The target is a Spore coat protein U/FanG domain-containing protein from Pseudomonas, possibly a single domain of it. The site is a patch of strands and loops that mixes nonpolar and charged side chains, and the binder is an antibody Fv.

Target sequence: MTNQRLPRLECNPDTPYQMRVDGGLHGGVGEVRYMAASTGSKPIPYRLYQDAARRLPLVVDVPVSGRVPDSGTVELPLYARIERLAEVPRVGRYSDLVKVTVTW

Starting binder: VH: QVQLVQSGAEVKKPGASVKVSCKASGYTFTNFIDSWVRQAPGQGIEWMGWISHYNGKTNYAQKVQGRVTMTTDRSTSTAYMDLRSLRSDDTAVYYCARSFVDSPYSSYYYLNLRVWGQGTTVTVSS VL: DVVMTQSPLSLPVTLGQPASISCRSSQSLVDSKGNNLLNWFQQRPGQSPRRLIYKASKRASGVPDRFSGSGSGTDFTLKISRVEAEDVGFYYCMQGLQSPPTFGGGTKVEIK

Predicted complex (target, then binder):
């Protein structure tokens, strides 16, 4: 699963910034968020990361920091991973919605 | 305020190795690349290489290719530069310098060396 | 490699007077967006370098307005409008456009 939209910040160079991502619509906490189907099926856990190798988790509501580069522009990618499940989930469309907040 | 703090001065004999560390204090930033440069006594600045904390990729200057290894420790936000088979002409002050990048997806990074460490003197003498 | 040539190598100046340092690159430093990716650094005696100017003409945060940069393409200039005692030291240009990044040979600014 890949992120189809990337948050983007444009600001003066050298401006420090923070990004945080909420727990979504289905009770995400810590490193784990959930996606759900409209059918009421059991939610599927997933995690979000700030890097493609999925080594730097985006913990719910815990900020990550950066500095605006000389270009004045930084892209803030989100990478998802669904962990191995103990049970095969019911067939369906599973989704979630997260709020990304960037402060500077 | 980002400050880069380097390990202390080292005196080495020819043929030995040295490992210099560089640690950020204050905020931990994730969108950066660290460069290593050196300055021999009375000389200008020579670039040695960079390492991305983001994906671990490195790029080494031709003059030190094969003798240098750059690594990071993400848990401590520390970069390391290991220079092996030391020669007297490796005597220099070694600096780490940090560049902040636009995007982790870039195939190319414009290096700006915005924040510098205090320097580490390495003396190689017989 | 892009060769960066600075002049003069030594620049004795009188306090309160202007100083000017030249940097020439062997290749254009203009990126795909039209930016001139030329940096100027100051190294005071016994200190690490600090960045003064980026993109040829933009002052880094905290740098006094007596420092200015100009130029484009391959020819660049750093000016100090009124030299102060604290401006003594070495000045280096650096290009960050091409790998590897390369530095000029440095200019020593000293009070005469």

Binder residues are labelled VH or VL and numbered sequentially along each chain, not by an antibody scheme; unlabelled residues are the target's. At the outset, CDR-H1 lies along Ser65 to Arg67, CDR-H3 reaches Asp14, Pro69 and Pro77, and VL meets Asp70. All structures and binding changes here are computed predictions, not observations. Each trial is compared with the reference, the best design so far.

## Trial 1: VH 101

Should VH Val101Thr be adopted, the target is predicted to be held more weakly. The valine in CDR-H3 only grazes Pro69 and Val74. Threonine keeps its shape but adds polarity, and the variant has no reliable placement, so contacts cannot explain the loss.

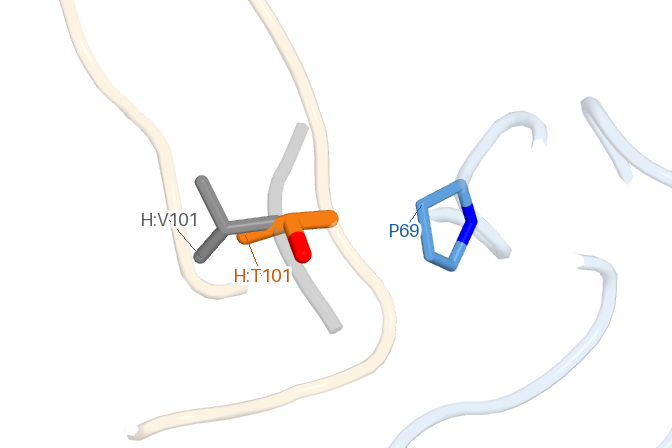
VH Val101Thr near Pro69, overlaid on the earlier pose, with the old side chain gray, the new one orange and target residues blue. In every panel, a dashed line is a polar contact in that particular model; the text follows the consensus of the predictions, so the two can differ.

## Trial 2: CDR-H3 and VL

The predicted affinity class for VH Pro104Leu with VL Asn39Arg, Tyr54Gln and Ser61Asp is compromised. In the reference, VH Pro104 rests on Pro77 and VL Tyr54 on Pro13 and Asp70, while VL Asn39 and Ser61 skim Asp70 and Asp14. No dependable pose emerges. Losing the rings may matter, as may placing an acid near Asp14.

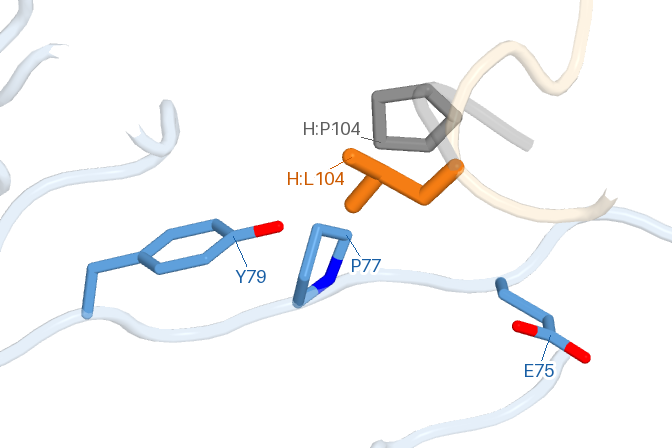
VH Pro104Leu, overlaid on the earlier pose, with Glu75, Pro77 and Tyr79.

## Trial 3: VL 54 and 55

Our model estimates that VL Tyr54Arg with Lys55Thr diminishes binding. The pair removes the ring lying on Pro13 and Asp70 and the lysine that hydrogen-bonds to the Asp70 backbone. Arginine might seem suited to an acidic neighbor, but the variant cannot be placed with confidence.

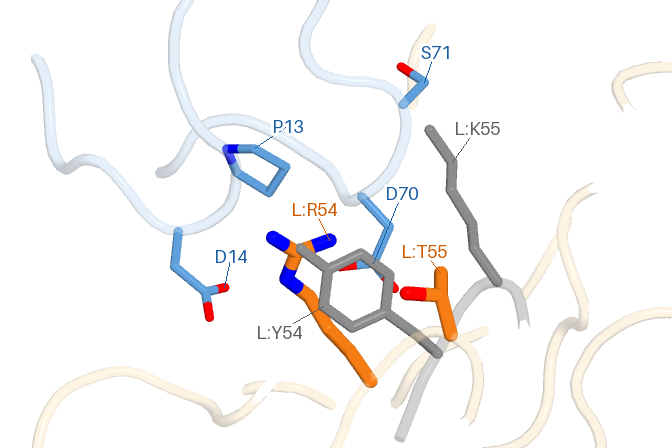
VL Tyr54Arg and Lys55Thr with Pro13, Asp14, Asp70 and Ser71.

## Trial 4: VH 101

The complex with VH Val101Ile is likely looser than with the reference, by prediction. Isoleucine adds nonpolar bulk where valine brushes Pro69 and Val74, but the pose is uncertain and the cause stays open.

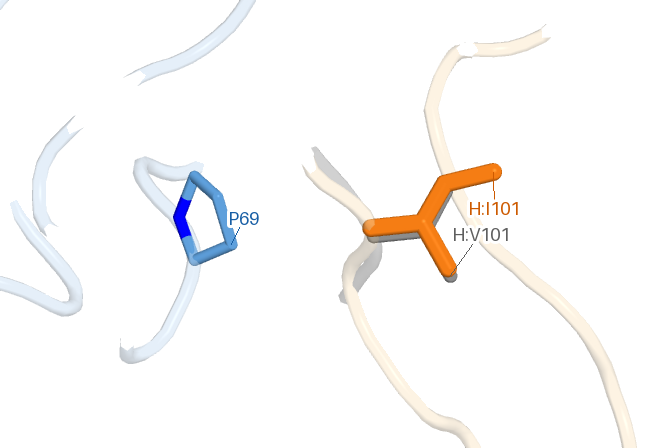
VH Val101Ile beside Pro69.

## Trial 5: All three VH loops and VL 54

With VH Phe29Tyr, Tyr54Pro and Arg114Pro plus VL Tyr54Phe, the target is expected to be held about equally tightly. VH residue 29 moves from Ser65, Gly66 and Arg67 onto Met19, Gln50, Val64 and Leu76, pairing its backbone with Ser65. VL Phe54 preserves the tyrosine's packing, suggesting that the hydroxyl is dispensable.

VH Pro54 makes no lasting contact, and VH Pro114 gives up the salt bridge to Asp14, which VL Arg51 now supplies. Hydrogen bonds to Gln50, Arg67 and Ser71 disappear. Gains and losses may cancel, and the reference stays.

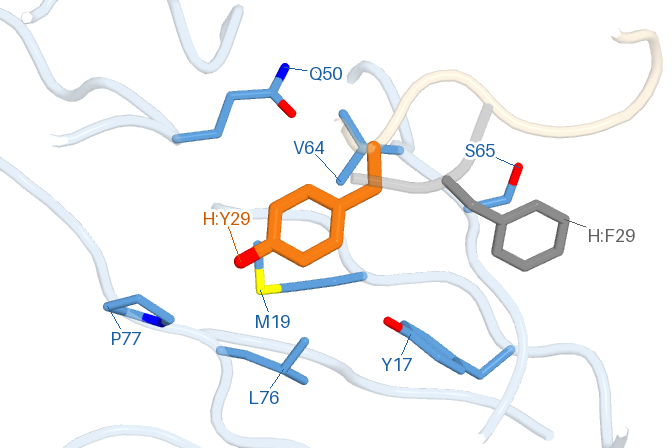
VH Phe29Tyr, with the old binder overlaid on the new pose, near Met19, Gln50, Val64 and Leu76.

## Trial 6: VH 102 and 104

The computed affinity class for VH Asp102Gly with Pro104Ile is compromised. The aspartate hydrogen-bonds to Ser71 and pairs its backbone with Glu75, and the proline lies against Pro77. Both replacements could make CDR-H3 more flexible, though no trustworthy pose is available to check this.

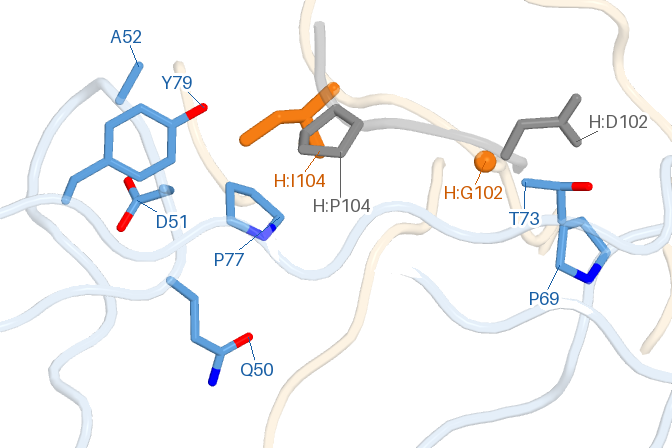
VH Asp102Gly and Pro104Ile with Pro69, Thr73, Pro77 and Tyr79.

## Trial 7: VH 29

Our model estimates that VH Phe29Thr boosts binding, and it becomes the reference. Where phenylalanine lies over Ser65 to Arg67, threonine packs against Tyr17, Val64 and Leu76, hydrogen-bonds to Tyr17 and pairs its backbone with Ser65. Its methyl and hydroxyl plausibly suit a nonpolar recess with a polar partner.

VH Tyr27 also gains contacts with Pro57, Val62 and Val64. The predicted gain comes despite lost hydrogen bonds to Gln50 and Arg67, and lost packing of VH Asn112 on Asp70.

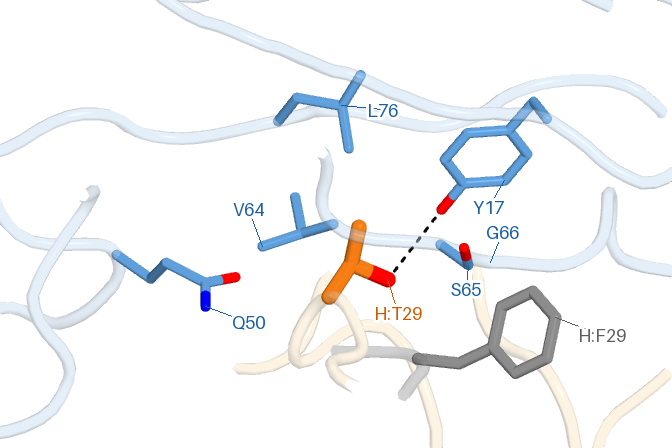
VH Phe29Thr, with the old binder overlaid on the new pose, near Tyr17, Val64, Ser65 and Leu76.

## Trial 8: All three VH loops

The modelled complex bearing VH Thr29Trp, His53Tyr, Tyr54Asp and Val115Asp is likely far looser than with the reference, and has no credible pose. Tryptophan cannot be expected to reproduce the threonine's fit at Tyr17. VH Tyr54, which packs against Asp51 and hydrogen-bonds to Tyr79, becomes an acid beside an acid. VH His53 and Val115 have no stable contacts to lose, and blame cannot be assigned.

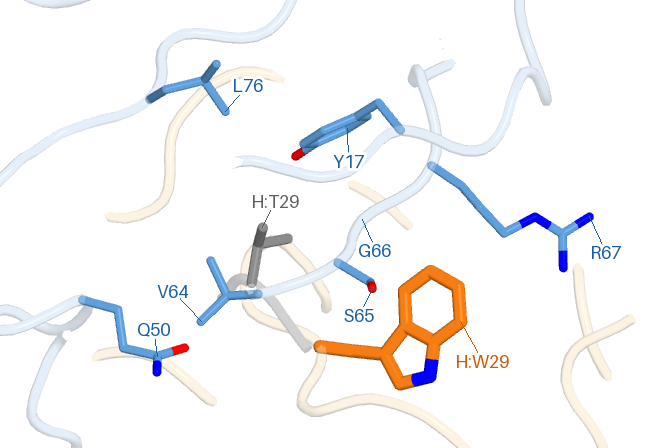
VH Thr29Trp among Tyr17, Val64, Ser65 and Leu76.

## Trial 9: VH 54 and 100

Should VH Tyr54Lys and Phe100Tyr be adopted, the predicted hold on the target is much weaker. Lysine complements Asp51 in charge but removes the tyrosine that reaches Tyr79. The other replacement adds a hydroxyl to the ring lying on Arg67 and Pro69. With the pose unresolved, either could be responsible.

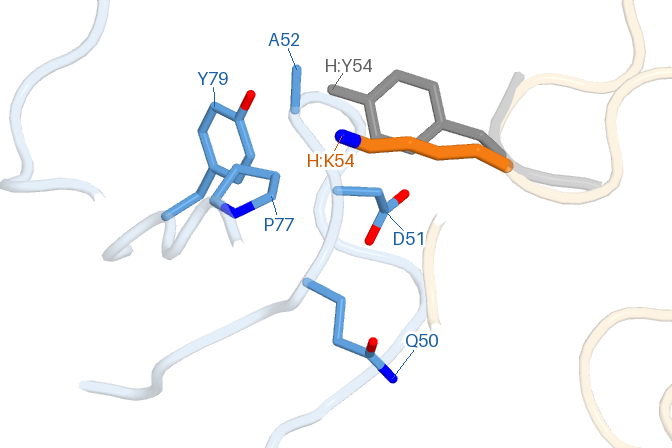
VH Tyr54Lys, overlaid on the earlier pose, with Asp51, Ala52 and Tyr79.

## Trial 10: VH 112 and 114

The predicted affinity class for VH Asn112Ser with Arg114Gln is improved, and both enter the reference. VH Arg114 forms a salt bridge with Asp14 but also sits near the like-charged Arg67. Glutamine hydrogen-bonds to Asp14 without that repulsion, a plausible source of the gain. VH residue 112 only brushes Asp70 before and after, though its share is not isolated.

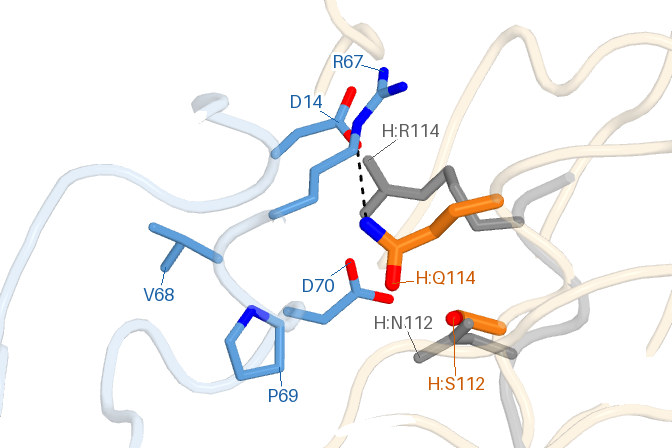
VH Arg114Gln and Asn112Ser with Asp14, Arg67 and Asp70.

## Trial 11: Both chains

Our model estimates that VH Tyr27Val and Ser103Gly with VL Tyr54Asp and Ser61Glu greatly diminish binding. VH Tyr27 covers Val62 and Val64 and hydrogen-bonds to the Pro57 backbone, a reach valine lacks, while VH Ser103 just grazes Glu75. The VL replacements put acids at positions touching Asp70 and Asp14. Repulsion is a reasonable guess, but there is no firm pose to support it.

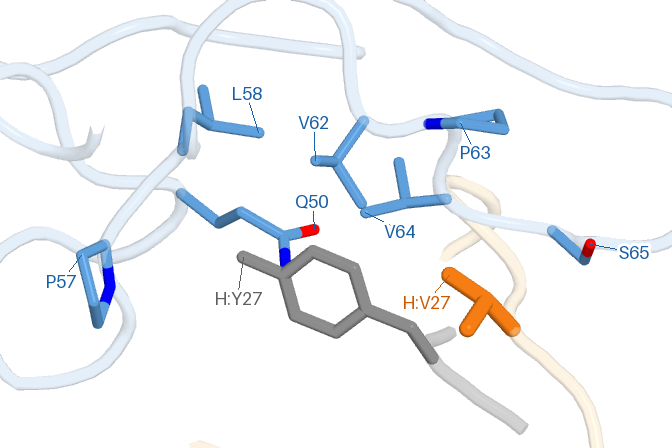
VH Tyr27Val, overlaid on the earlier pose, with Pro57, Val62, Val64 and Ser65.

## Trial 12: VH 100 and 114

The complex with VH Phe100Gln and Gln114Asn is predicted to be looser than with the reference. VH Gln100 still meets Arg67 and Pro69, but without an aromatic face. The shorter VH Asn114 hydrogen-bonds to Asp70 instead of Asp14. VH Tyr27 also leaves Pro57, Val62 and Val64 for Gly66, so the cost may be spread across the interface.

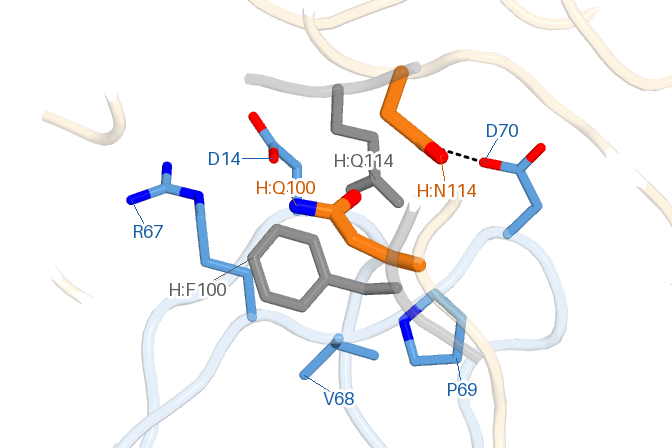
VH Phe100Gln and Gln114Asn with Asp14, Arg67, Pro69 and Asp70.

## Trial 13: CDR-H1, CDR-H3 and CDR-L3

With VH Thr30Pro, Val101Thr and Tyr109Asn plus VL Gly96Arg, the target is expected to be held more tightly, and all four join the reference. VL Arg96 makes a salt bridge with Asp70 where glycine has no steady contact. VH Pro30 extends the packing from Gln50 to Leu56, and VH Ser112 gains a hydrogen bond to Asp70, although CDR-H1 loses contacts with Gln50, Pro57 and Val74.

VH residue 109 stays out of steady contact, and VH Thr101 only skims Pro69. That threonine is unfavorable alone in trial 1, so it may be a passenger or depend on its surroundings. No single replacement can take the credit.

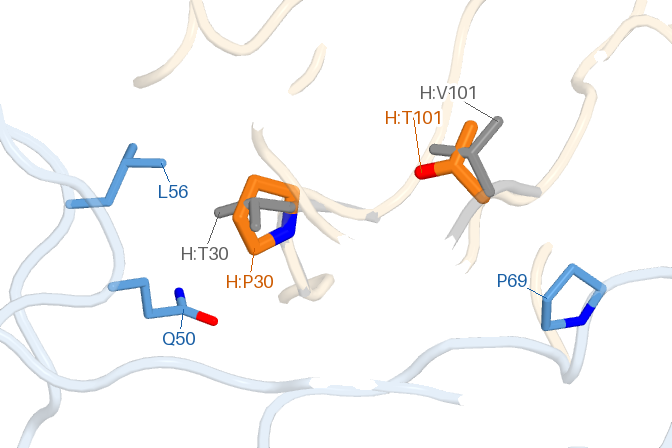
VH Thr30Pro and Val101Thr with Gln50, Leu56 and Pro69.

## Trial 14: VH 29 and 102

The computed affinity class for VH Thr29Asn with Asp102Leu is severely compromised. Asparagine keeps the bonds to Tyr17 and Ser65 but loses Leu76. Leucine keeps the backbone pairing with Glu75 and adds packing on Thr73 to Glu75, while VH Tyr105 loses its hydrogen bond to Glu75. These modest changes do not readily explain so large a drop.

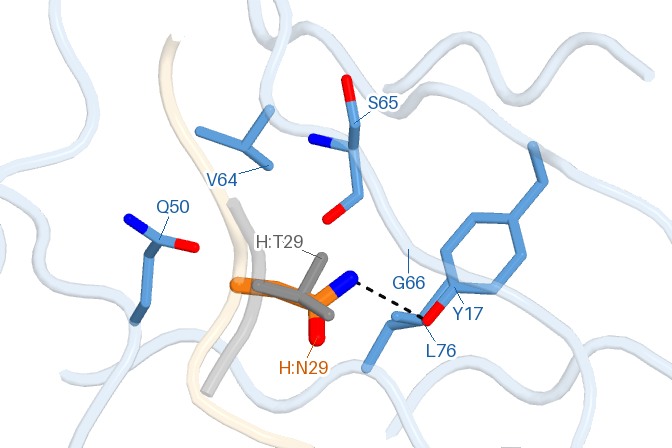
VH Thr29Asn with Tyr17, Val64, Ser65 and Leu76.

## Trial 15: VH 101

Our model estimates that VH Thr101Glu diminishes binding. Both residues make only glancing contact with Pro69, so the contacts offer no explanation. Given trials 1 and 4, this position may act indirectly, through the shape of CDR-H3.

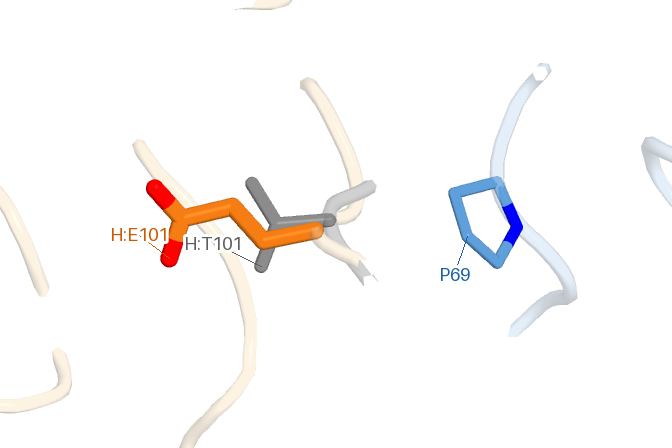
VH Thr101Glu beside Pro69.

## Trial 16: CDR-H1 and CDR-H3

The modelled complex bearing VH Thr28Tyr, Pro30Gln, Thr101Val and Asp102Lys is likely far looser than with the reference. VH Tyr28 firms up a slight contact with Ser65, and both it and VH Gln30 form backbone hydrogen bonds to Gln50. VH Val101 still only grazes Pro69. VH Lys102 gains a salt bridge with Glu75 but approaches Arg8. That repulsion or the lost proline may contribute; added contacts evidently do not guarantee a better prediction.

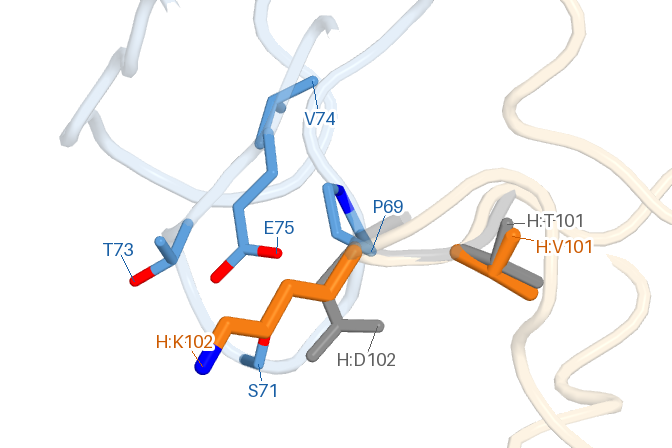
VH Asp102Lys and Thr101Val with Pro69, Thr73 and Glu75.

## What the target wants

The best design is that of trial 13, carrying VH Phe29Thr, Thr30Pro, Val101Thr, Tyr109Asn, Asn112Ser and Arg114Gln, and VL Gly96Arg. It is predicted to bind far better than the start, with moderate confidence in its interface.

Final binder: VH: QVQLVQSGAEVKKPGASVKVSCKASGYTTPNFIDSWVRQAPGQGIEWMGWISHYNGKTNYAQKVQGRVTMTTDRSTSTAYMDLRSLRSDDTAVYYCARSFTDSPYSSYNYLSLQVWGQGTTVTVSS VL: DVVMTQSPLSLPVTLGQPASISCRSSQSLVDSKGNNLLNWFQQRPGQSPRRLIYKASKRASGVPDRFSGSGSGTDFTLKISRVEAEDVGFYYCMQRLQSPPTFGGGTKVEIK

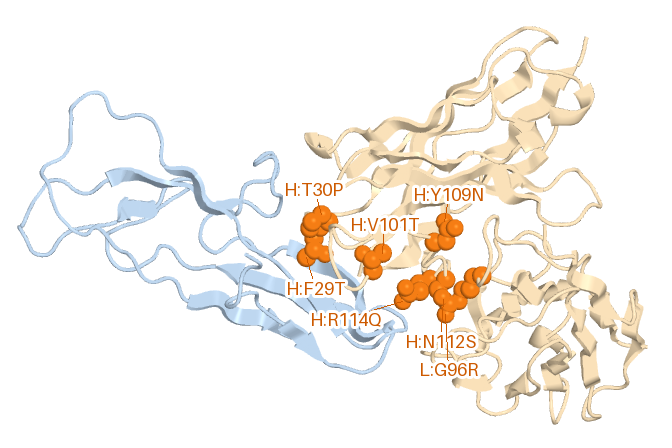
The whole final complex, with the target pale blue, the binder pale orange and side chains that differ from the start as orange spheres.

The predictions favor a CDR-H1 that pairs its backbone with Ser65. Threonine at VH 29, serving both Tyr17 and the nonpolar Val64 and Leu76, is the only gain isolated to one replacement. Beside it, VH Tyr27 covers Val62 and Val64, and VH Pro30 meets Leu56.

They also favor, on evidence from combined replacements, keeping rings at VH 100 over Arg67 and Pro69, VH 104 on Pro77 and VL 54 on Pro13. Asp14 and Asp70 suit positive or hydrogen-bonding partners: VL Arg51 and Arg96, VH Ser112, and a neutral glutamine at VH 114, where Arg67 is close.

The predictions argue against new acids facing the target's aspartates and against isoleucine or glutamate at VH 101. Replacing VH Asp102 also looks risky, since every variant that does so fares worse, though always alongside other replacements.